# Nanobody substitutions against a RelE/StbE toxin

The target is a bacterial mRNA interferase toxin of the RelE/StbE family, part of a type II toxin-antitoxin system. Its site spans helices and neighboring strands, mixing hydrophobic and charged side chains.

Target sequence: MVLFLTKTFQKNFQKLPKNIQTKVENSLRKIHLNPYTGKKLLGELEGEFSFRLGKYRIIYFIYREKNIWIETVRHRKDVYKKK

Starting nanobody: QVQLAETGGGLVQPGGARTLSCAASESISSMQSTGWYRQAPGKPRELVAEIFQVGIKLYGDSLKGRFTISRDNAANTVNLQMNNLAPEDTALYYCNAKYAKGRNPDQYWGQGTQVTVSS

Here is the predicted structure of the unmutated complex.
Amino acid sequence: MVLFLTKTFQKNFQKLPKNIQTKVENSLRKIHLNPYTGKKLLGELEGEFSFRLGKYRIIYFIYREKNIWIETVRHRKDVYKKK
Amino acid sequence: QVQLAETGGGLVQPGGARTLSCAASESISSMQSTGWYRQAPGKPRELVAEIFQVGIKLYGDSLKGRFTISRDNAANTVNLQMNNLAPEDTALYYCNAKYAKGRNPDQYWGQGTQVTVSS
């Protein structure tokens, strides 16, 4: 499978503290090795996943069982925030 | 439309070192990622190393820290330093570039350069 980073993820990532950036990089390696290691968020048709990293979450989905799209990395509170 | 040209392949002795270089026809700083894949005969293509625009690097599992990816923006190349080469590293090495565009991103591949590790 091939891993892609969205512009939104890249922007979020650059704002993170350096120690968290390192942990995110390690998390991406784990997701790349086994994309199903994250928690499936809902029974949604898109198959979105959440990988837990302390108080942060990495949100991603798997497109056509070939591509892993890393959509965002956000504080846990912000991921579940309704607007 | 992006052309990628690999150089640096060839015959190398076990324990040796080699640097692969990939020149791109467009600015690598505008790509989502650039990297190296390899394929040995009878095996699937596998990730060797990938460097993303924000500086994140991913390496293949079997490399044990022997390989290092870097970018040279001035030369517009992405480079793979390979150390302590072994026969299992014998493969055709491909340069890859990706643009993130919707759900069907553009990918570009070079023709590949052969690295052969033998005594």
């Amino acid at each position: 499978m091939v891993l892609f980073l969205t512009k939104t993820f890249q922007k979020n990532f650059q704002k993170l503290p350096k120690n968290i950036q390192t942990k995110v990089e390690n998390s991406l390696r784990k997701i790349h090795l086994n994309p199903y290691t994250g928690k499936k968020l809902l029974g949604e048709l898109e198959g979105e996943f959440s990988f837990r990293l302390g108080k942060y979450r990495i949100i991603y989905f798997i497109y056509r069982e070939k591509n892993i799209w890393i959509e965002t990395v956000r504080h846990r509170k912000d991921v579940y925030k309704k607007k | 439309q992006v052309q990628l040209a690999e150089t640096g392949g060839g015959l190398v002795q076990p324990g040796g070192a080699r640097t692969l270089s990939c020149a791109a026809s467009e600015s690598i700083s505008s790509m989502q990622s650039t990297g190296w894949y390899r394929q040995a005969p009878g095996k699937p293509r596998e990730l060797v190393a990938e460097i993303f625009q924000v500086g994140i690097k991913l390496y293949g599992d079997s490399l044990k820290g022997r390989f290092t990816i870097s970018r040279d923006n001035a030369a517009n190349t992405v480079n793979l330093q390979m150390n302590n080469l072994a026969p299992e590293d014998t493969a055709l090495y491909y340069c890859n570039a990706k643009y993130a565009k919707g759900r069907n991103p553009d990918q570009y591949w070079g023709q590949g350069t052969q690295v052969t590790v033998s005594s």

All structures and outcomes here are computed, and none is measured. Numbering is sequential along each chain, not by an antibody scheme. Every substitution is in the nanobody, and each mutant is built on and compared with the baseline, the best design so far.

## CDR2 at the target's first strand

Problem: What do F52T in CDR2 and P105D in CDR3 do together?

Solution: The mutant is a far poorer predicted binder, with no reliable pose. Baseline Phe52 rests on target Leu3 and Leu5, and Pro105 on target Phe4 and Trp69. Both replacements bring polarity to hydrophobic surfaces, so either could be responsible.

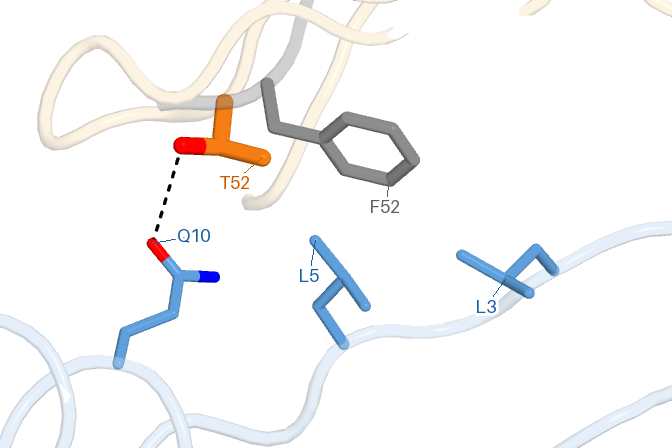
F52T near target Leu3, Leu5 and Gln10, with the old side chain gray, the new one orange and target residues blue. The close-ups each come from a single predicted structure, whose polar contacts are dashed; the text follows the consensus of the predictions, so the two can differ.

Problem: How does F52N fare alone?

Solution: It is predicted to impair binding severely, leaving the pose uncertain. Small, polar asparagine probably cannot replace the ring that covers target Leu3 and Leu5.

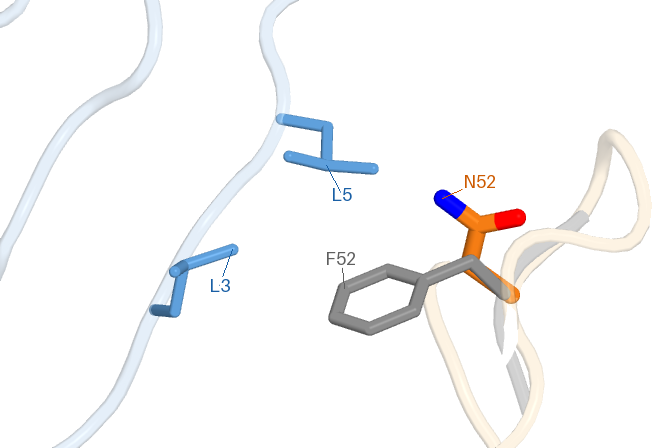
F52N beside target Leu3 and Leu5.

Problem: What about F52I with Q53Y?

Solution: This is a much poorer predicted binder, again without a dependable pose. Isoleucine is hydrophobic but may lack the ring's reach. Tyrosine also adds bulk where Gln53 only grazes target Gln10, which clouds the cause.

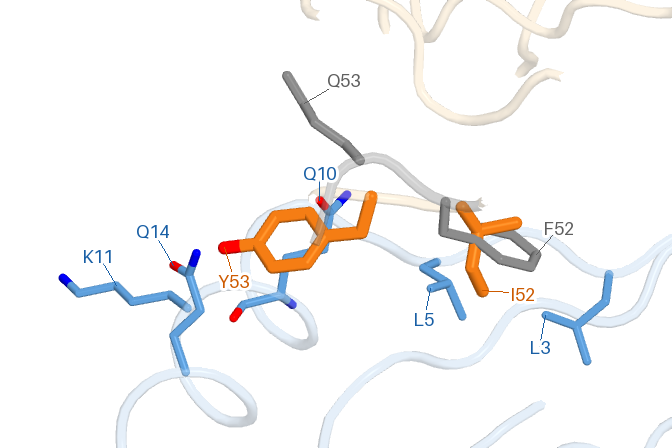
F52I and Q53Y, overlaid on the earlier design's pose, with target Leu3, Leu5, Gln10, Lys11 and Gln14.

## CDR3 on the strands, CDR2 on the helices

Problem: What follows from A100I and N104R in CDR3?

Solution: Predicted binding is about unchanged. Ile100 keeps alanine's contact with target Trp69 and adds Phe4, while nanobody Gln107 gains target Val2. Arg104 loses asparagine's faint touch on target Tyr63. The extra packing brings no net benefit, and the baseline stays.

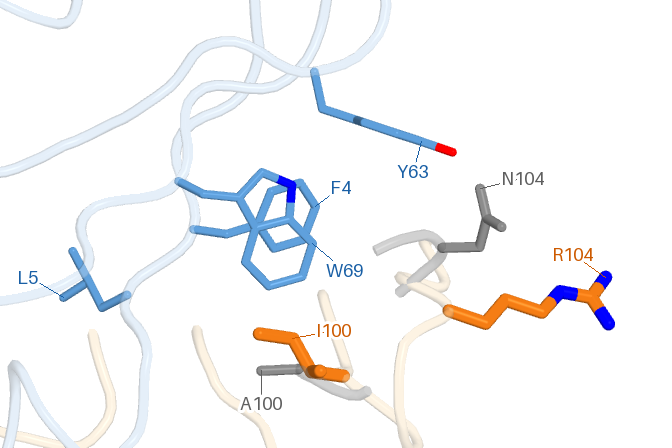
A100I and N104R with target Phe4, Leu5, Tyr63 and Trp69.

Problem: How does I56T in CDR2 combine with R103G?

Solution: The pair is predicted to impair binding greatly, and no convincing pose emerges. Ile56 fills a largely hydrophobic pocket of target Phe9, Phe13, Glu25 and Leu28, which threonine probably suits less well. Glycine also removes the side chain lying against target Tyr63.

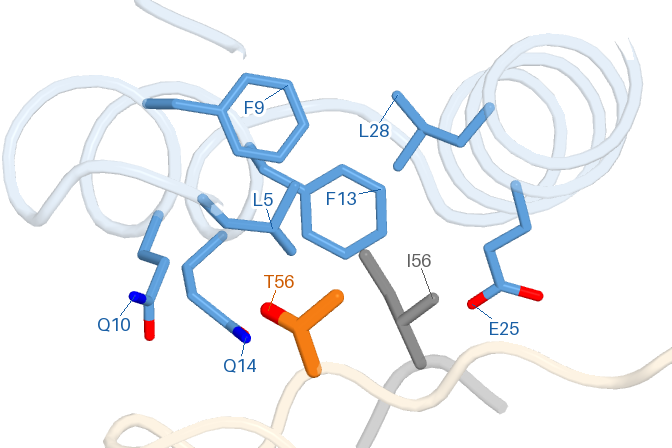
I56T among target Phe9, Phe13, Glu25 and Leu28.

Problem: What if R103G accompanies L58R instead?

Solution: The mutant is a far poorer predicted binder, its pose unresolved. Leu58 lies against target Leu3, Leu28 and Arg29, so arginine would put positive charge beside leucines and another arginine. R103G, shared with the previous mutant, could also explain both results.

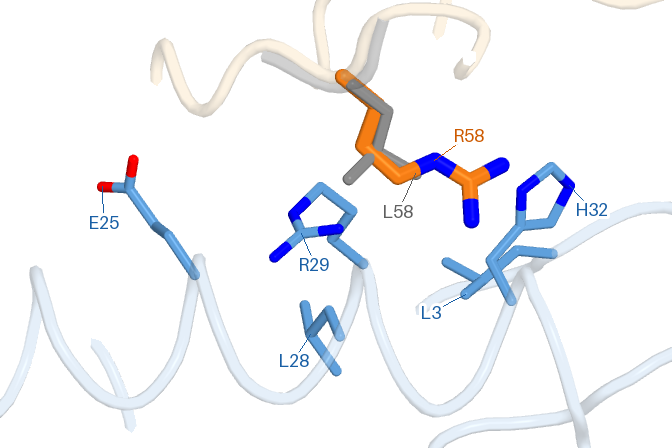
L58R, overlaid on the earlier design's pose, near target Leu3, Leu28 and Arg29.

Problem: What is the effect of I56V with A100F?

Solution: They are predicted to impair binding. The shorter Val56 trades target Phe9 for Leu5. Phe100 gives up target Trp69 and only brushes Leu5, while nanobody Gln32 leaves target Phe4. Both replacements are hydrophobic, suggesting that shape matters too.

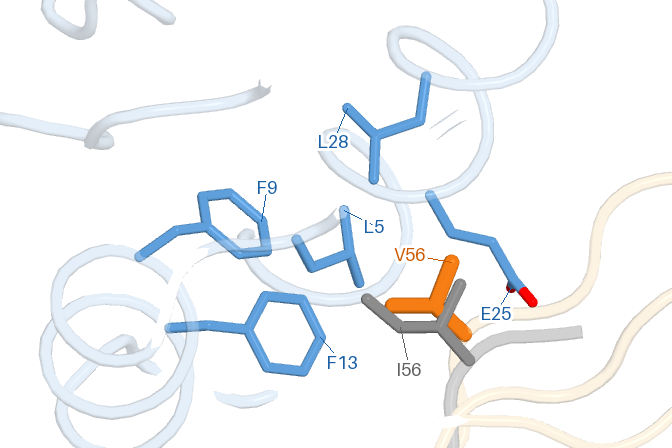
I56V with target Leu5, Phe9, Phe13, Glu25 and Leu28.

Problem: How do I56P and R103H compare with the baseline?

Solution: They make a much poorer predicted binder. Pro56 retains only target Phe13 from the pocket. His103 adds target Phe61 to Tyr63, and nanobody Lys57 gains a backbone hydrogen bond to target Glu25, but these apparently cannot offset the lost packing.

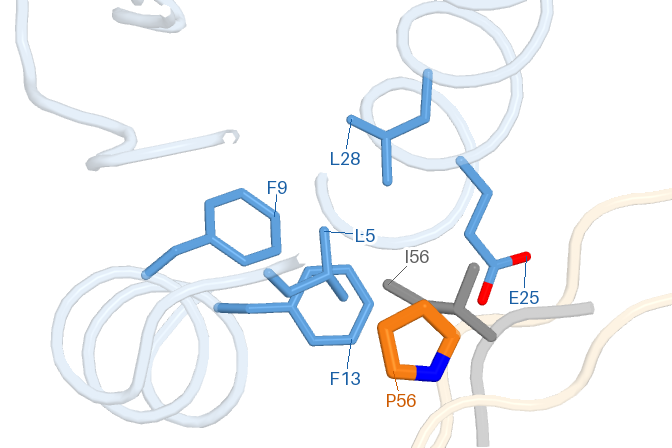
I56P with target Phe9, Phe13, Glu25 and Leu28.

Problem: What happens with E50P and V54I in CDR2?

Solution: This mutant is a far poorer predicted binder and has no trustworthy pose. Glu50 makes no stable target contact, but proline could distort its strand. Val54 sits against target Gln10, Phe13 and Gln14, where isoleucine might be crowded.

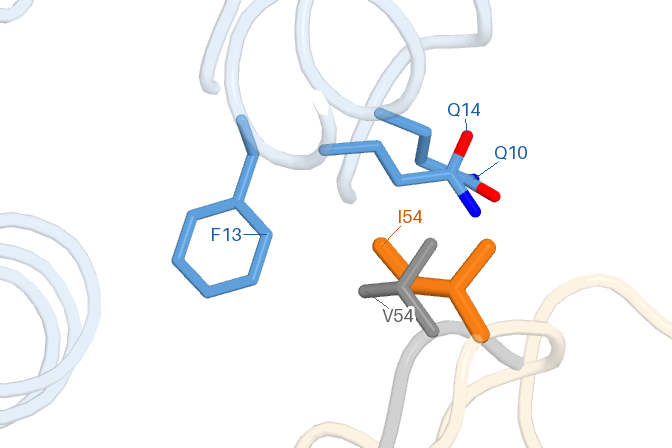
V54I against target Gln10, Phe13 and Gln14.

Problem: What do F52Y and R103I achieve?

Solution: Predicted binding stays roughly level, so neither is kept. Tyr52 preserves the packing on target Leu3 and Leu5 and hydrogen-bonds to the Leu3 backbone. Ile103 touches target Phe61 and Trp69 as well as Tyr63. Tolerance of tyrosine supports the inference that position 52 needs an aromatic ring.

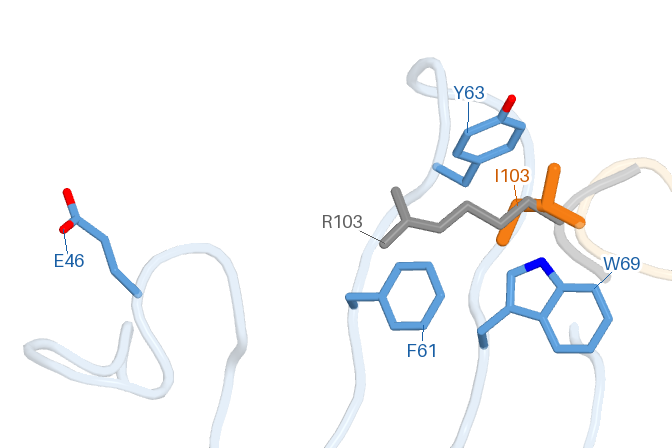
R103I near target Phe61, Tyr63 and Trp69.

## Around target Phe4 and the helical face

Problem: What does Q32D in CDR1 do alongside A100I?

Solution: The mutant is a better predicted binder and becomes the baseline. Asp32 exchanges glutamine's packing on target Phe4 for a salt bridge with target Lys7, while Ile100 covers target Phe4 and Trp69. The two may be complementary, one pairing a charge as the other takes over the ring, but neither is tested alone.

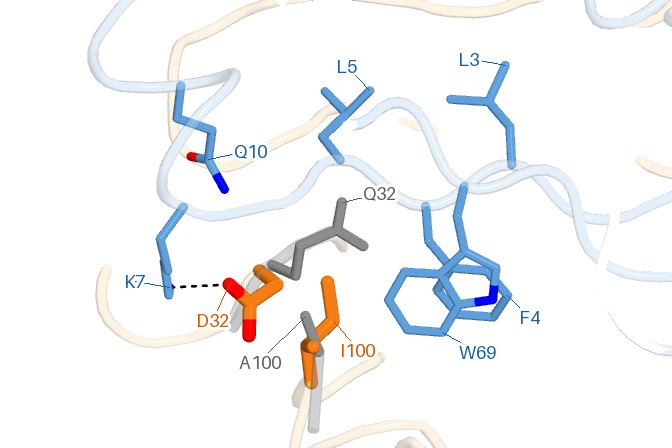
Q32D and A100I with target Phe4, Lys7, Gln10 and Trp69.

Problem: What results from I56M and I100K?

Solution: They are predicted to impair binding sharply. Met56 swaps target Phe9 for Leu5, Lys100 loses target Phe4 and scarcely reaches Trp69, and nanobody Phe52 leaves target Leu3. Flexible side chains, one charged, probably fit these surfaces less snugly than isoleucine.

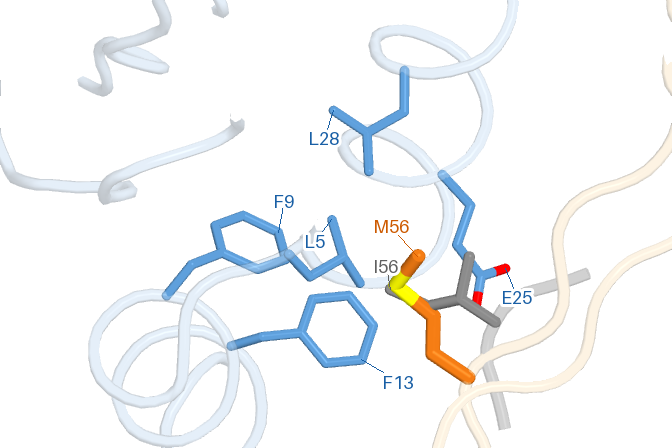
I56M among target Leu5, Phe9, Phe13, Glu25 and Leu28.

Problem: How do K57T in CDR2 and P105V in CDR3 fare?

Solution: They are predicted to improve binding, and both join the baseline. Lys57 only skims target Glu25, whereas Thr57 hydrogen-bonds to target Glu25 and Arg29 through both backbone and side-chain contacts. Val105 keeps proline's partners, target Phe4 and Trp69. Nanobody Asp61 and Lys98 lose target Leu33 and Val2, respectively. The new bonds are a plausible cause, though valine may contribute.

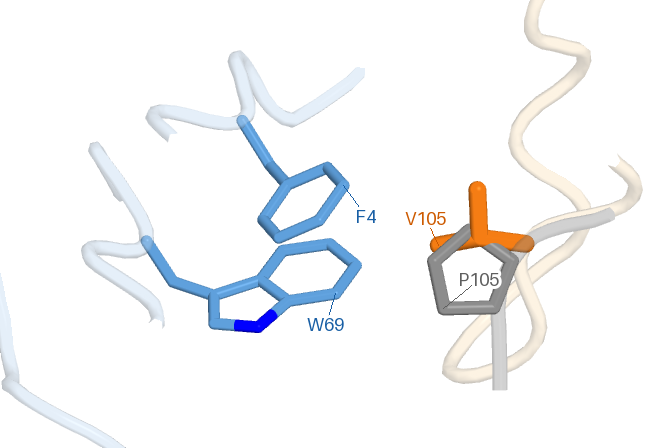
P105V beside target Phe4 and Trp69.

Problem: What comes of D32Y with I56L?

Solution: The result is a far poorer predicted binder with a shifted pose. Tyr32 hydrogen-bonds to the backbone of target Leu3 and Leu5 but forfeits the Lys7 salt bridge. Leu56 keeps the pocket contacts and adds target Leu5, and nanobody Leu58 gains target Leu28. However, nanobody Thr57 loses target Arg29, and Lys98 loses target Phe4. The broken polar links may outweigh the gains.

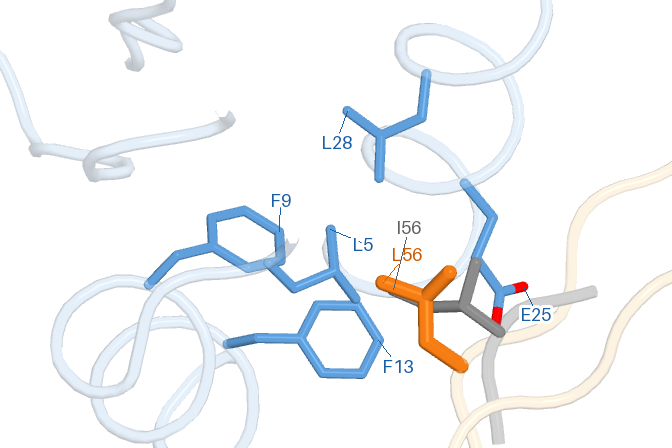
I56L with target Leu5, Phe9, Phe13, Glu25 and Leu28.

Problem: What does Y99R in CDR3 change?

Solution: Predicted binding is essentially the same, and the baseline stands. Neither side chain makes lasting target contact, which probably explains the indifference.

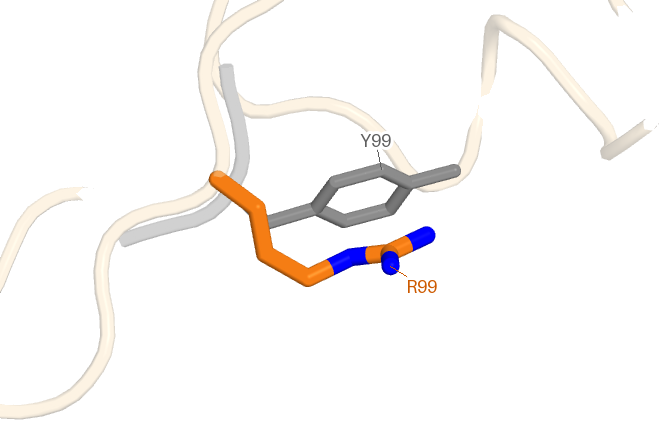
Y99R, with no target residue close enough to be drawn.

Problem: What is the outcome of V54Y with K98F?

Solution: The pair is predicted to impair binding heavily. Tyr54 leaves target Phe13 and Gln14 for Lys11, staying on Gln10 and adding a backbone hydrogen bond there. Phe98 keeps lysine's contact with target Phe4. Nanobody Leu47, Gln53 and Ile56 gain target His32, Lys7 and Leu5, respectively, but Ile56 loses target Glu25 and Leu28, and Thr57 loses its backbone bond to target Glu25. The bulky tyrosine may lever CDR2 out of place.

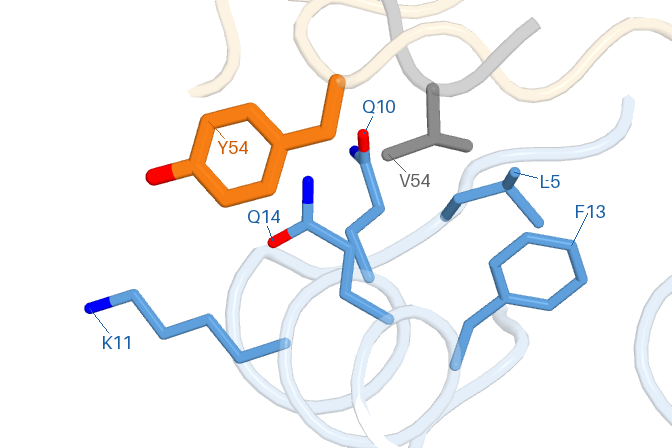
V54Y near target Gln10, Lys11, Phe13 and Gln14.

Problem: How does Q53V in CDR2 fare?

Solution: It is predicted to improve binding and is kept. Valine, like glutamine, only grazes target Gln10, and nanobody Val105 loses target Trp69. The contacts do not explain the gain.

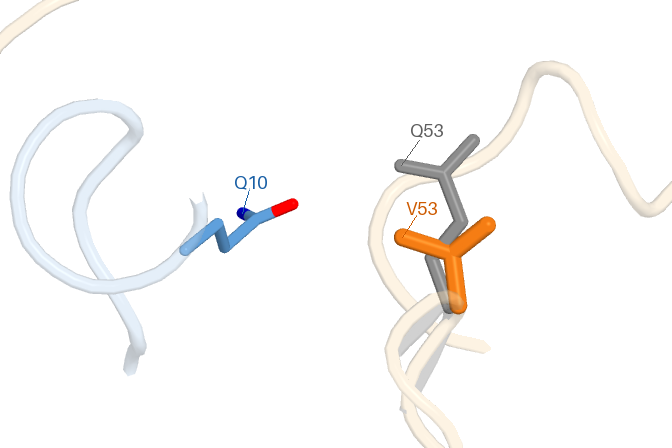
Q53V beside target Gln10.

## The whole interface

The best design carries Q32D, Q53V, K57T, A100I and P105V. It is a far better predicted binder than the start, with a confidently modelled interface.

Final nanobody: QVQLAETGGGLVQPGGARTLSCAASESISSMDSTGWYRQAPGKPRELVAEIFVVGITLYGDSLKGRFTISRDNAANTVNLQMNNLAPEDTALYYCNAKYIKGRNVDQYWGQGTQVTVSS

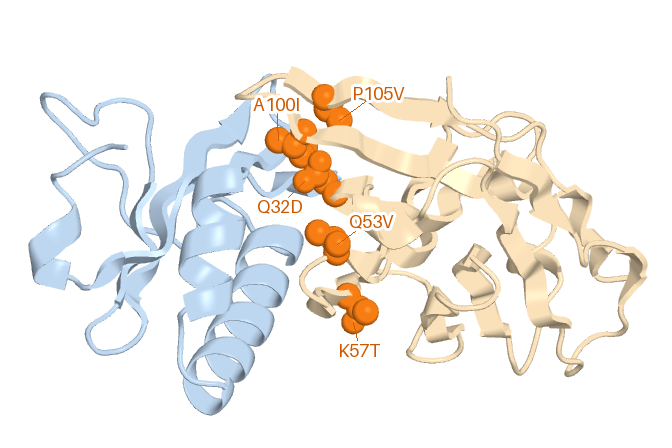
The final complex, with the target pale blue, the nanobody pale orange and side chains that differ from the start as orange spheres.

The predictions favor a closely fitted hydrophobic CDR2: an aromatic ring at position 52 over target Leu3 and Leu5, compact Val54 against target Phe13, Ile56 in the pocket of target Phe9, Phe13 and Leu28, and Leu58 on target Leu3 and Arg29. Valine is preferred to glutamine at 53. In CDR3, they favor medium-sized aliphatic side chains, with Ile100 on target Phe4 and Trp69 and Val105 joining Lys98 on target Phe4.

Polar partners complete the modelled interface. Asp32 pairs with target Lys7 and hydrogen-bonds to target Gln10, Thr57 bonds to target Glu25 and Arg29, and Arg103 lies on target Phe61 while forming a salt bridge with target Glu71.

The predictions argue most directly against a small polar residue at 52. They also discourage replacing Ile56, enlarging Val54, putting charge at 58 or 100, and placing glycine at 103, although that evidence comes from paired substitutions. Added contacts are not enough by themselves, especially when they displace existing ones.